# Self-Test: A Nanobody Against a DUF2969 Domain Protein

The target is a DUF2969 domain-containing protein from Vagococcus, and the binder is a nanobody. Residues are numbered sequentially along each chain.

Target sequence: MKKNKSVEVELNEVTVQRNGEMVTIYQLTSGKTVIGEITELSENKFQVSSGTSFNLFTKSIDSGCEELLRYWNLTN

Starting nanobody, the first baseline: QVQLQESGGGLVQAGGSLRLSCAASGSSISNYIVGWYRQAPGKLRELVAAIRSDGSTEYADSVKGRFTISRDNAKNTVYLQMNSLKAEDTAVYYCNAERLVGNIFYNYWGQGTQVTVSS

The two are predicted to dock like this:
């Protein structure tokens, strides 16, 4: 699947309570499609996930977005 | 818009070398992350190497020490120098340029160039 495109993406911030702590989650979407999520674990540690099989850590939200978009490139 | 054209693929003996070129037209790719991906029949597409606008690079473990990605902004071209080629490197190699600007993801692919490594 090799198609030149530009697409609009959004990064939506949501703060939720998990295990008694407030956790910030950034959801990266394109239209109705959820590309993945970035969960803030600490100031310089973010868990980047898409589905159940893609998981890694980054030091920033920007790096997390890069990893999610790269993963999306591999699967689209 | 950006159009990418790969060249430099072909048939090469194991242990040999090839240099792939990804020439961009339409707009400059100096601010894009440019990557080489490859896909062999029956396998998933994988990242081989990437170069960012600041010159930083990334390589798949399977090619470290053998492949070198480089960028020539004056020629609007990215290269993949492939040395010590192995049969496992046989694949179609694709150039990709991507950039996130605000909330717009720009993503461009070339058509691919075949690399075949004979033993």

Every structure here, and every verdict that binding rises, falls or holds steady, comes from computation and not from a laboratory measurement.

## Trial 1

Problem: Two substitutions are made together in the nanobody: Glu58 to Phe in CDR2 and Leu100 to Val in CDR3. The baseline has no dependable modelled pose, so no contacts can be assigned to either old residue. Does the pair improve binding to the target?

Solution: No, it is predicted to make binding worse, and the baseline stays as it was. The new pose is no more dependable, so the contacts cannot explain the result, nor can the two substitutions be told apart.

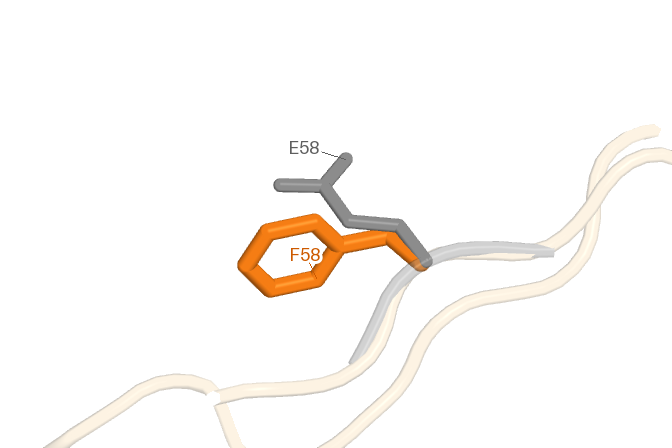
Glu58 to Phe in trial 1, with the old binder laid onto the new pose, the old side chain gray and the new one orange; no target residue, which would be blue, is close enough to be drawn. Dashes in these pictures mark polar contacts in a single prediction; the text counts only contacts that most of the models share.

## Trial 2

Problem: Both substitutions fall in CDR3: Ile104 to Val, which trims a greasy side chain, and Tyr106 to Phe, which removes a hydroxyl. The baseline still offers no reliable contacts for either position. Does this pair reduce the binder's affinity for the target?

Solution: No, the prediction leaves it about as it is, and the baseline is kept. Both changes are conservative in shape, which may be why little happens, though without a trustworthy pose that is only a guess.

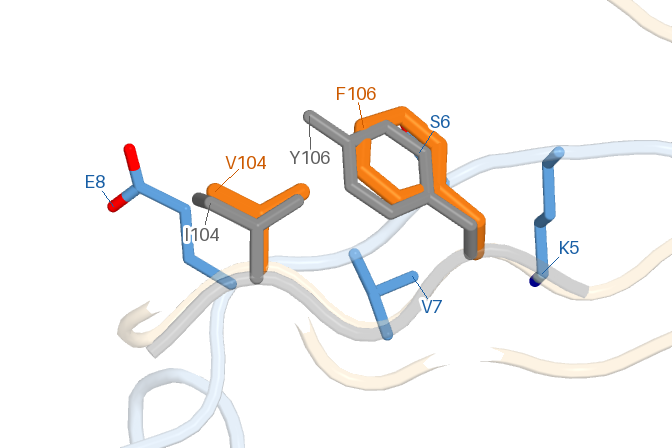
Ile104 to Val and Tyr106 to Phe, with target residues Lys5, Ser6, Val7 and Glu8.

## Trial 3

Problem: Ile104 to Val returns, now joined by Ile33 to Leu in CDR1. Leu and Ile are equally greasy and differ only in branching. The old contacts remain unknown. What verdict would you give this pair for binding the target?

Solution: Neutral; predicted binding is flat, and the baseline does not change. Both substitutions keep a hydrophobic side chain of similar size, which fits a small effect, but the model shows no contacts that could confirm it.

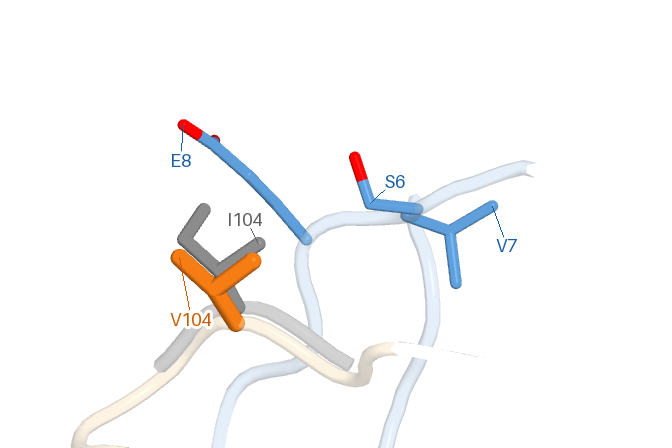
Ile104 to Val, with target residues Ser6, Val7 and Glu8.

## Trial 4

Problem: Two CDR3 positions change: Leu100 to Ile, a swap of shape alone, and Asn107 to Pro, which replaces a polar side chain with a rigid, mostly nonpolar one. Neither old residue has a contact that can be trusted. What is the expected binding outcome?

Solution: Probably improved binding, so both substitutions join the baseline. Contacts can now be read: Ile100 rests against the target's Leu69, and Pro107 sits against its Asn73. A greasy residue meeting Leu69 is a sensible match, but the trial does not show which substitution matters.

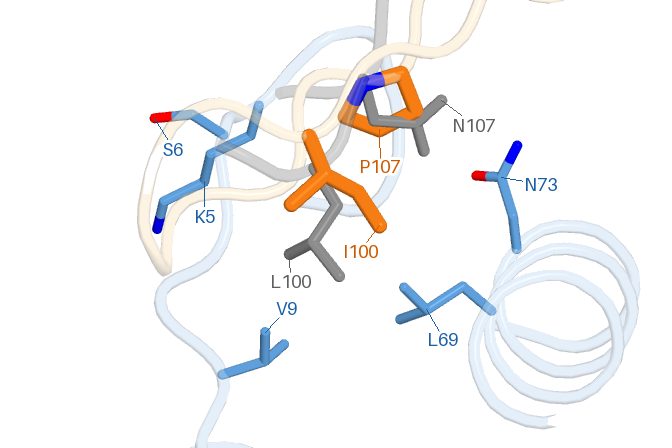
Asn107 to Pro and Leu100 to Ile, with target residues Lys5, Ser6, Val9, Leu69 and Asn73.

## Trial 5

Problem: In the baseline, Glu58 in CDR2 forms a salt bridge with the target's Arg70 but also lies near Glu67, which carries the same negative charge. Ile104 in CDR3 packs against the target's Glu8. The substitutions are Glu58 to Pro and Ile104 to Leu. If this variant were made, would it lose grip on the target?

Solution: Yes, its grip is predicted to loosen greatly, and the baseline stands. No dependable contacts remain at either position. Pro cannot replace the charge that paired with Arg70, which may be part of the cost; the share due to Leu104 is unknown.

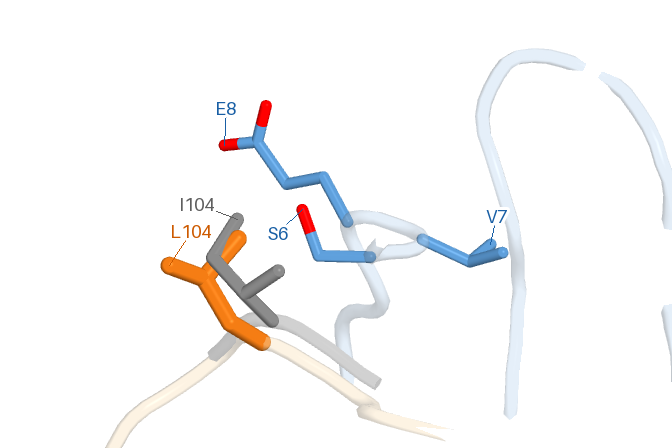
Ile104 to Leu, with target residues Ser6, Val7 and Glu8.

## Trial 6

Problem: Glu58, with its Arg70 salt bridge and its unfavourable neighbour Glu67, is now changed to His. Alongside it comes Asn103 to Gly in CDR3. Asn103 hydrogen-bonds to the target's Glu8, packs against it, and pairs backbone to backbone with Val9. Is this variant worse at binding than the baseline?

Solution: Yes, much worse by prediction, so neither substitution is kept. The modelled contacts at both positions are no longer reliable. Gly has no side chain with which to hydrogen-bond to Glu8, a plausible loss, though His58 may contribute too.

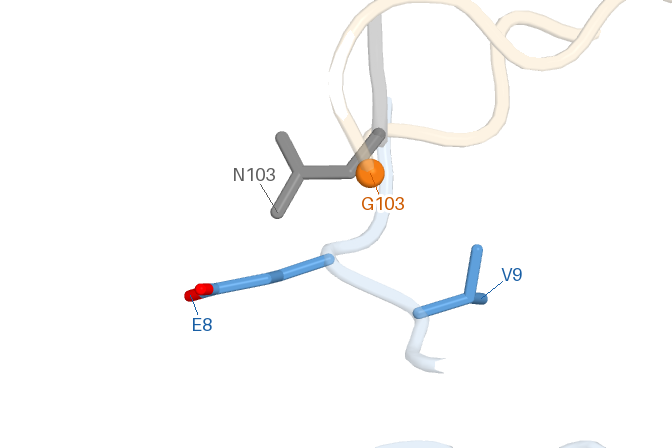
Asn103 to Gly, with target residues Glu8 and Val9.

## Trial 7

Problem: Glu58 becomes Gln, similar in size but uncharged, and Glu98 in CDR3 becomes Phe. Glu58 still has its salt bridge to Arg70 and its repulsive neighbour Glu67, while Glu98 hydrogen-bonds to the target's Asn73. Does this pair improve binding to the target?

Solution: Yes, by prediction, and both substitutions enter the baseline. Gln58 makes only light contact with Glu66, Glu67 and Arg70, while Phe98 packs against Glu66 and Arg70. Elsewhere, the binder's Asn96 gains a hydrogen bond to Asn73, Tyr37 gains one to Arg70, and Arg52 packs on Glu66. Removing two negative charges from a binder surface that faces Glu66 and Glu67 probably helps, but the pair cannot be separated.

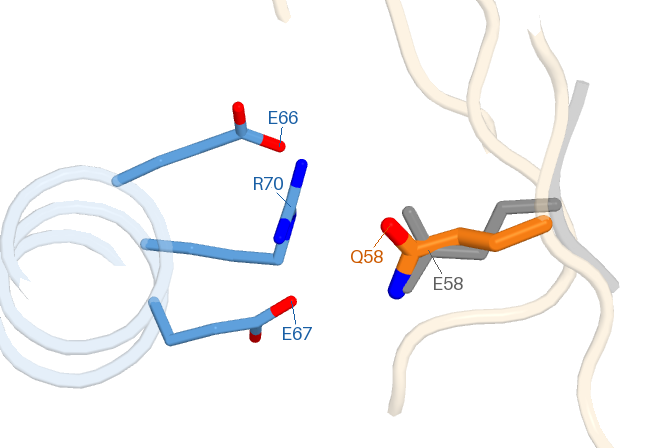
Glu58 to Gln, with target residues Glu66, Glu67 and Arg70.

## Trial 8

Problem: One substitution stands alone: Ile33 to Asn in CDR1. Ile33 packs its greasy side chain against the target's charged Glu66. Does the change reduce the binder's affinity for the target?

Solution: No, it is predicted to raise it, and Asn33 joins the baseline. Asn33 hydrogen-bonds to Arg70. The binder's Tyr37 also resettles, now hydrogen-bonding to the backbone of Arg70 and to Asn73, while Arg52 no longer packs on Glu66. A polar side chain likely suits this charged patch better than Ile.

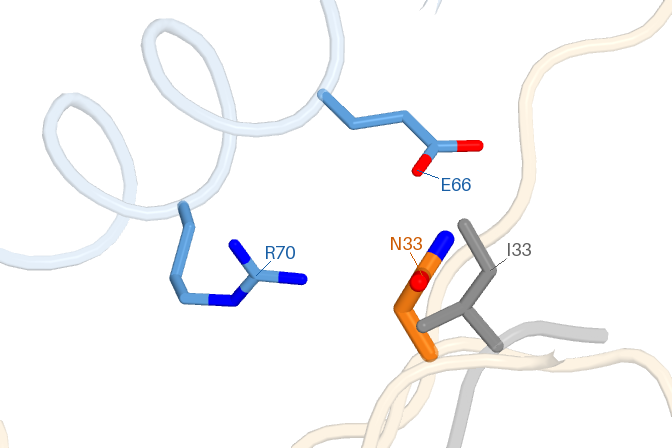
Ile33 to Asn, with target residues Glu66 and Arg70.

## Trial 9

Problem: Two CDR3 substitutions are paired: Ile100 to Phe and Pro107 to Asp. Ile100 packs on the target's Cys65, Glu66 and Leu69, and Pro107 packs on Lys5. What verdict would you give this pair for binding the target?

Solution: Unfavourable; binding is predicted to go down, and the baseline is unchanged. Yet the new contacts look attractive. Phe100 packs on Val9, Cys65 and Leu69, while Asp107 forms a salt bridge with Lys5 and hydrogen-bonds to Asn73. Two other hydrogen bonds vanish, from Tyr37 to Asn73 and from Asn103 to Glu8. The contacts do not clearly explain the drop.

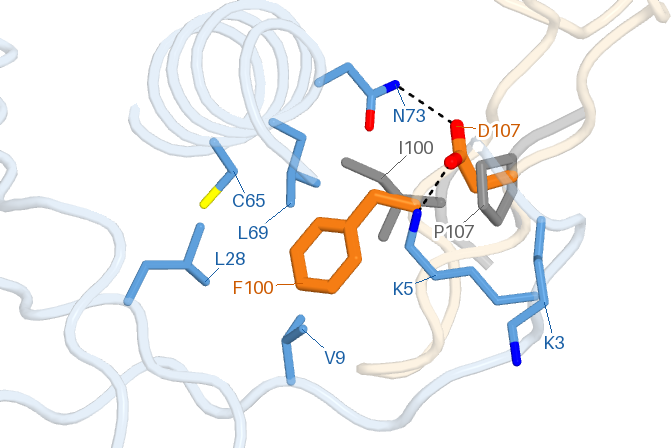
Ile100 to Phe and Pro107 to Asp, with target residues Lys3, Lys5, Val9, Leu28, Cys65, Leu69 and Asn73.

## Trial 10

Problem: The neighbours Phe105 and Tyr106 in CDR3 become Trp and Leu. Phe105 pairs backbone to backbone with the target's Val7 and packs on Val7, Leu69 and Trp72. Tyr106 packs on Ser6. What is the expected binding outcome?

Solution: Probably diminished binding, and by a large margin; the baseline holds. Neither new residue has a dependable contact. Trp is bulkier than Phe and may not fit the same hydrophobic spot, but Leu106 could also be at fault.

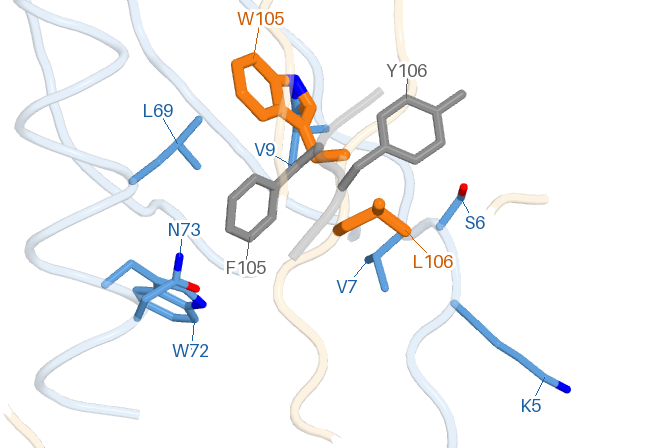
Phe105 to Trp and Tyr106 to Leu, with target residues Lys5, Ser6, Val7, Val9, Leu69, Trp72 and Asn73.

## Trial 11

Problem: Phe105, with the same contacts to Val7, Leu69 and Trp72, is now changed to the smaller Leu. Tyr108, also in CDR3, packs on the target's Asn4 and becomes Trp. If this variant were made, would it lose grip on the target?

Solution: Yes, its grip is predicted to loosen severely, so the baseline is retained. Reliable contacts disappear at both positions. Leu is greasy but lacks the aromatic ring of Phe, which may matter beside Trp72; the effect of Trp108 cannot be separated.

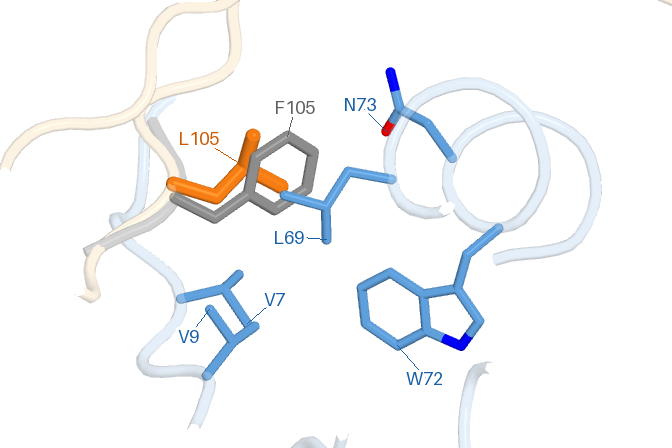
Phe105 to Leu, with target residues Val7, Val9, Leu69, Trp72 and Asn73.

## Trial 12

Problem: Arg52 in CDR2 becomes Ser, and Asn96 in CDR3 becomes Ile. Arg52 forms a salt bridge with the target's Glu67, despite lying near the like-charged Arg70. Asn96 hydrogen-bonds to Asn73. Is this variant worse at binding than the baseline?

Solution: Yes, far worse by prediction, and neither substitution is carried forward. No dependable contacts survive at either site. Ser has no charge to pair with Glu67, and the side chain of Ile cannot hydrogen-bond, so either loss could contribute.

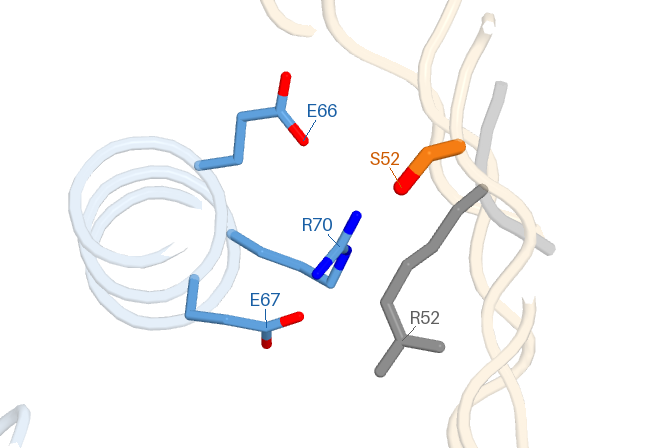
Arg52 to Ser, with target residues Glu66, Glu67 and Arg70.

## Trial 13

Problem: Ile100 and Pro107 in CDR3 both become Leu. Ile100 packs on Cys65, Glu66 and Leu69; Pro107 packs on Lys5. Does this pair improve binding to the target?

Solution: Yes, by prediction, and both substitutions enter the baseline. The pose shifts. Leu107 now packs on Val7, Val9 and Leu69 and pairs backbone to backbone with Val7, whereas Leu100 has no steady contact. Arg52 gains a salt bridge with Glu66, while Asn33 trades its Arg70 hydrogen bond for packing on Glu66. A greasy Leu107 among greasy target residues is a likely benefit, though the substitutions came together.

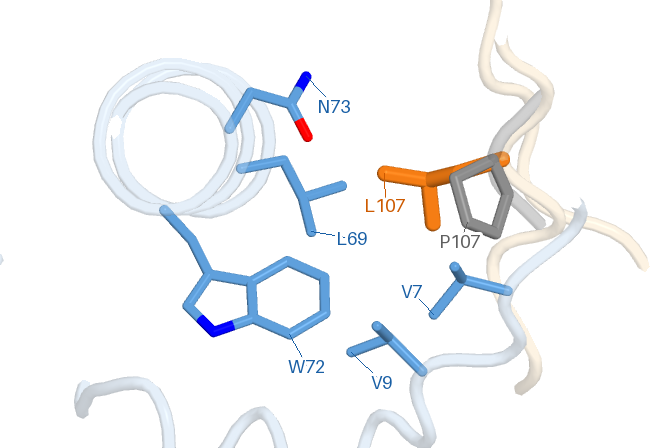
Pro107 to Leu, with the old binder laid onto the new pose and target residues Val7, Val9, Leu69, Trp72 and Asn73.

## Trial 14

Problem: Asn103 becomes Val and Leu107 becomes Phe. In the shifted pose, Asn103 pairs backbone to backbone with the target's Leu11, and its side chain hydrogen-bonds to that residue's backbone and to Asn12. Leu107 packs on Val7, Val9 and Leu69. Does this pair reduce the binder's affinity for the target?

Solution: Yes, it is predicted to reduce it, and the baseline remains. The pose moves again: Val103 packs on Glu8 and pairs with the backbone of Val9, while Phe107 packs on Lys5, Ser6 and Val7. Val's side chain cannot supply the hydrogen bonds Asn103 made, a probable cost, but Phe107 may share the blame.

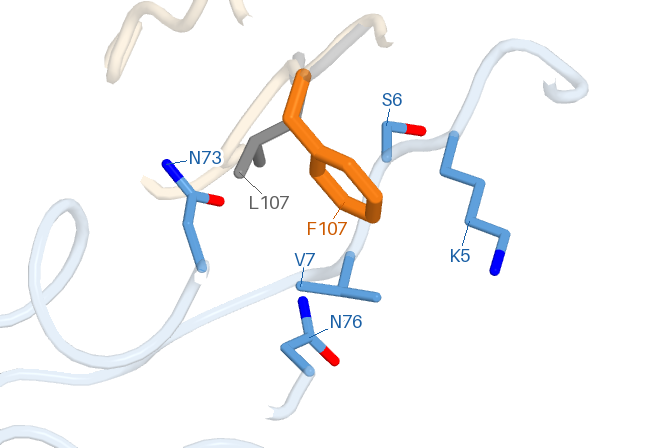
Leu107 to Phe, with the old binder laid onto the new pose and target residues Lys5, Ser6, Val7, Asn73 and Asn76.

## Trial 15

Problem: Leu107 alone becomes Gln, a polar side chain of moderate size. As before, Leu107 packs on Val7, Val9 and Leu69 and pairs with the backbone of Val7. What verdict would you give this substitution for binding the target?

Solution: Unfavourable; binding is predicted to go down sharply, and Leu107 stays in the baseline. The pose shifts, and Gln107 meets only Lys5. Hydrogen bonds from Tyr37 to Asn73 and from Arg45 to the backbone of Asn76 are lost. Polar Gln is probably a poor replacement for Leu in a greasy setting.

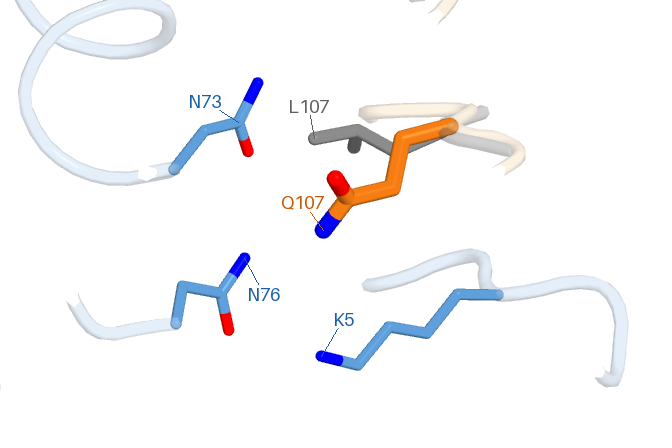
Leu107 to Gln, with the old binder laid onto the new pose and target residues Lys5, Asn73 and Asn76.

## Trial 16

Problem: Phe98 in CDR3 becomes Arg, with no other change. Phe98 packs on the target's Glu66 and Leu69. What is the expected binding outcome?

Solution: Probably diminished binding, by a wide margin, so the baseline keeps Phe98. Arg98 does form a salt bridge with Glu66 and still packs on Leu69. However, Asn33 loses its packing on Glu66, and Ala50 and Gln58 lose theirs on Arg70. The new charge pair apparently does not repay the loss of the aromatic ring and these surrounding contacts.

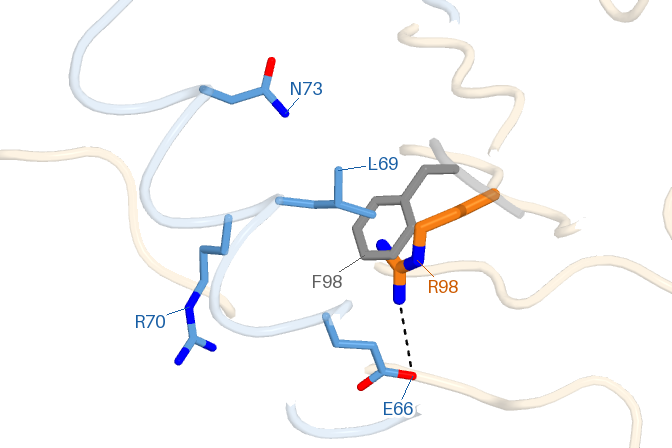
Phe98 to Arg, with target residues Glu66, Leu69, Arg70 and Asn73.

## The Final Design

The overall best is the baseline set in trial 13, predicted to bind far better than the start. It differs from the start by Ile33 to Asn, Glu58 to Gln, Glu98 to Phe and Asn107 to Leu; position 100 is back to its original Leu.

Final sequence: QVQLQESGGGLVQAGGSLRLSCAASGSSISNYNVGWYRQAPGKLRELVAAIRSDGSTQYADSVKGRFTISRDNAKNTVYLQMNSLKAEDTAVYYCNAFRLVGNIFYLYWGQGTQVTVSS

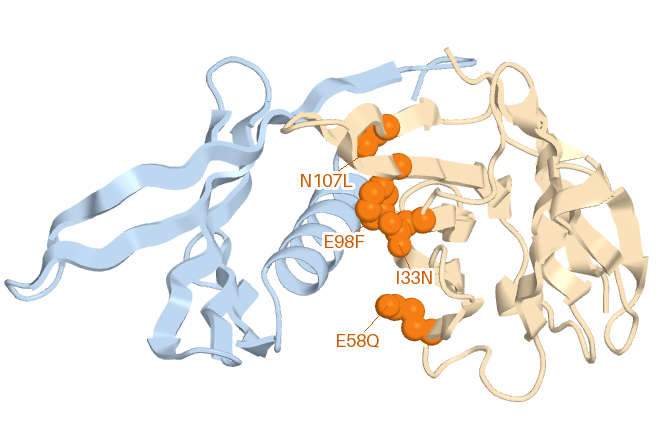
The whole final complex, with the target pale blue, the binder pale orange and the side chains that differ from the start shown as orange spheres.

## What This Target Wants from a Binder

The predictions favor a CDR3 that lays greasy side chains against the target's Val7, Val9 and Leu69. At position 107, Leu is clearly preferred to Gln; Asp and Phe also fare poorly, though each was tested with a partner. Phe105 packs on Leu28, Cys65 and Leu69 in the final model, and both variants that replace it, with Trp or Leu, fall far behind, again with partners.

Around Glu66, Glu67 and Arg70, the predictions favor a mix. Asn33 beats Ile on its own, and Phe98 beats Arg on its own, so a charge that pairs with Glu66 is not enough at position 98. Gln58, which hydrogen-bonds to Arg70, is the only replacement for Glu58 found in an improved design; Phe, Pro and His all appear in losing pairs. Arg52, in a salt bridge with Glu66, and Asn96, hydrogen-bonded to Asn73, look worth keeping, although they were only tested together. Asn103 likewise seems to need its polar side chain, since Gly and Val both accompany losses.

Positions 100, 104 and 106 teach less, because their substitutions always came in pairs. The safest course is to avoid polar residues at 107, avoid Arg at 98, and treat a new contact as a clue and not as proof of better binding.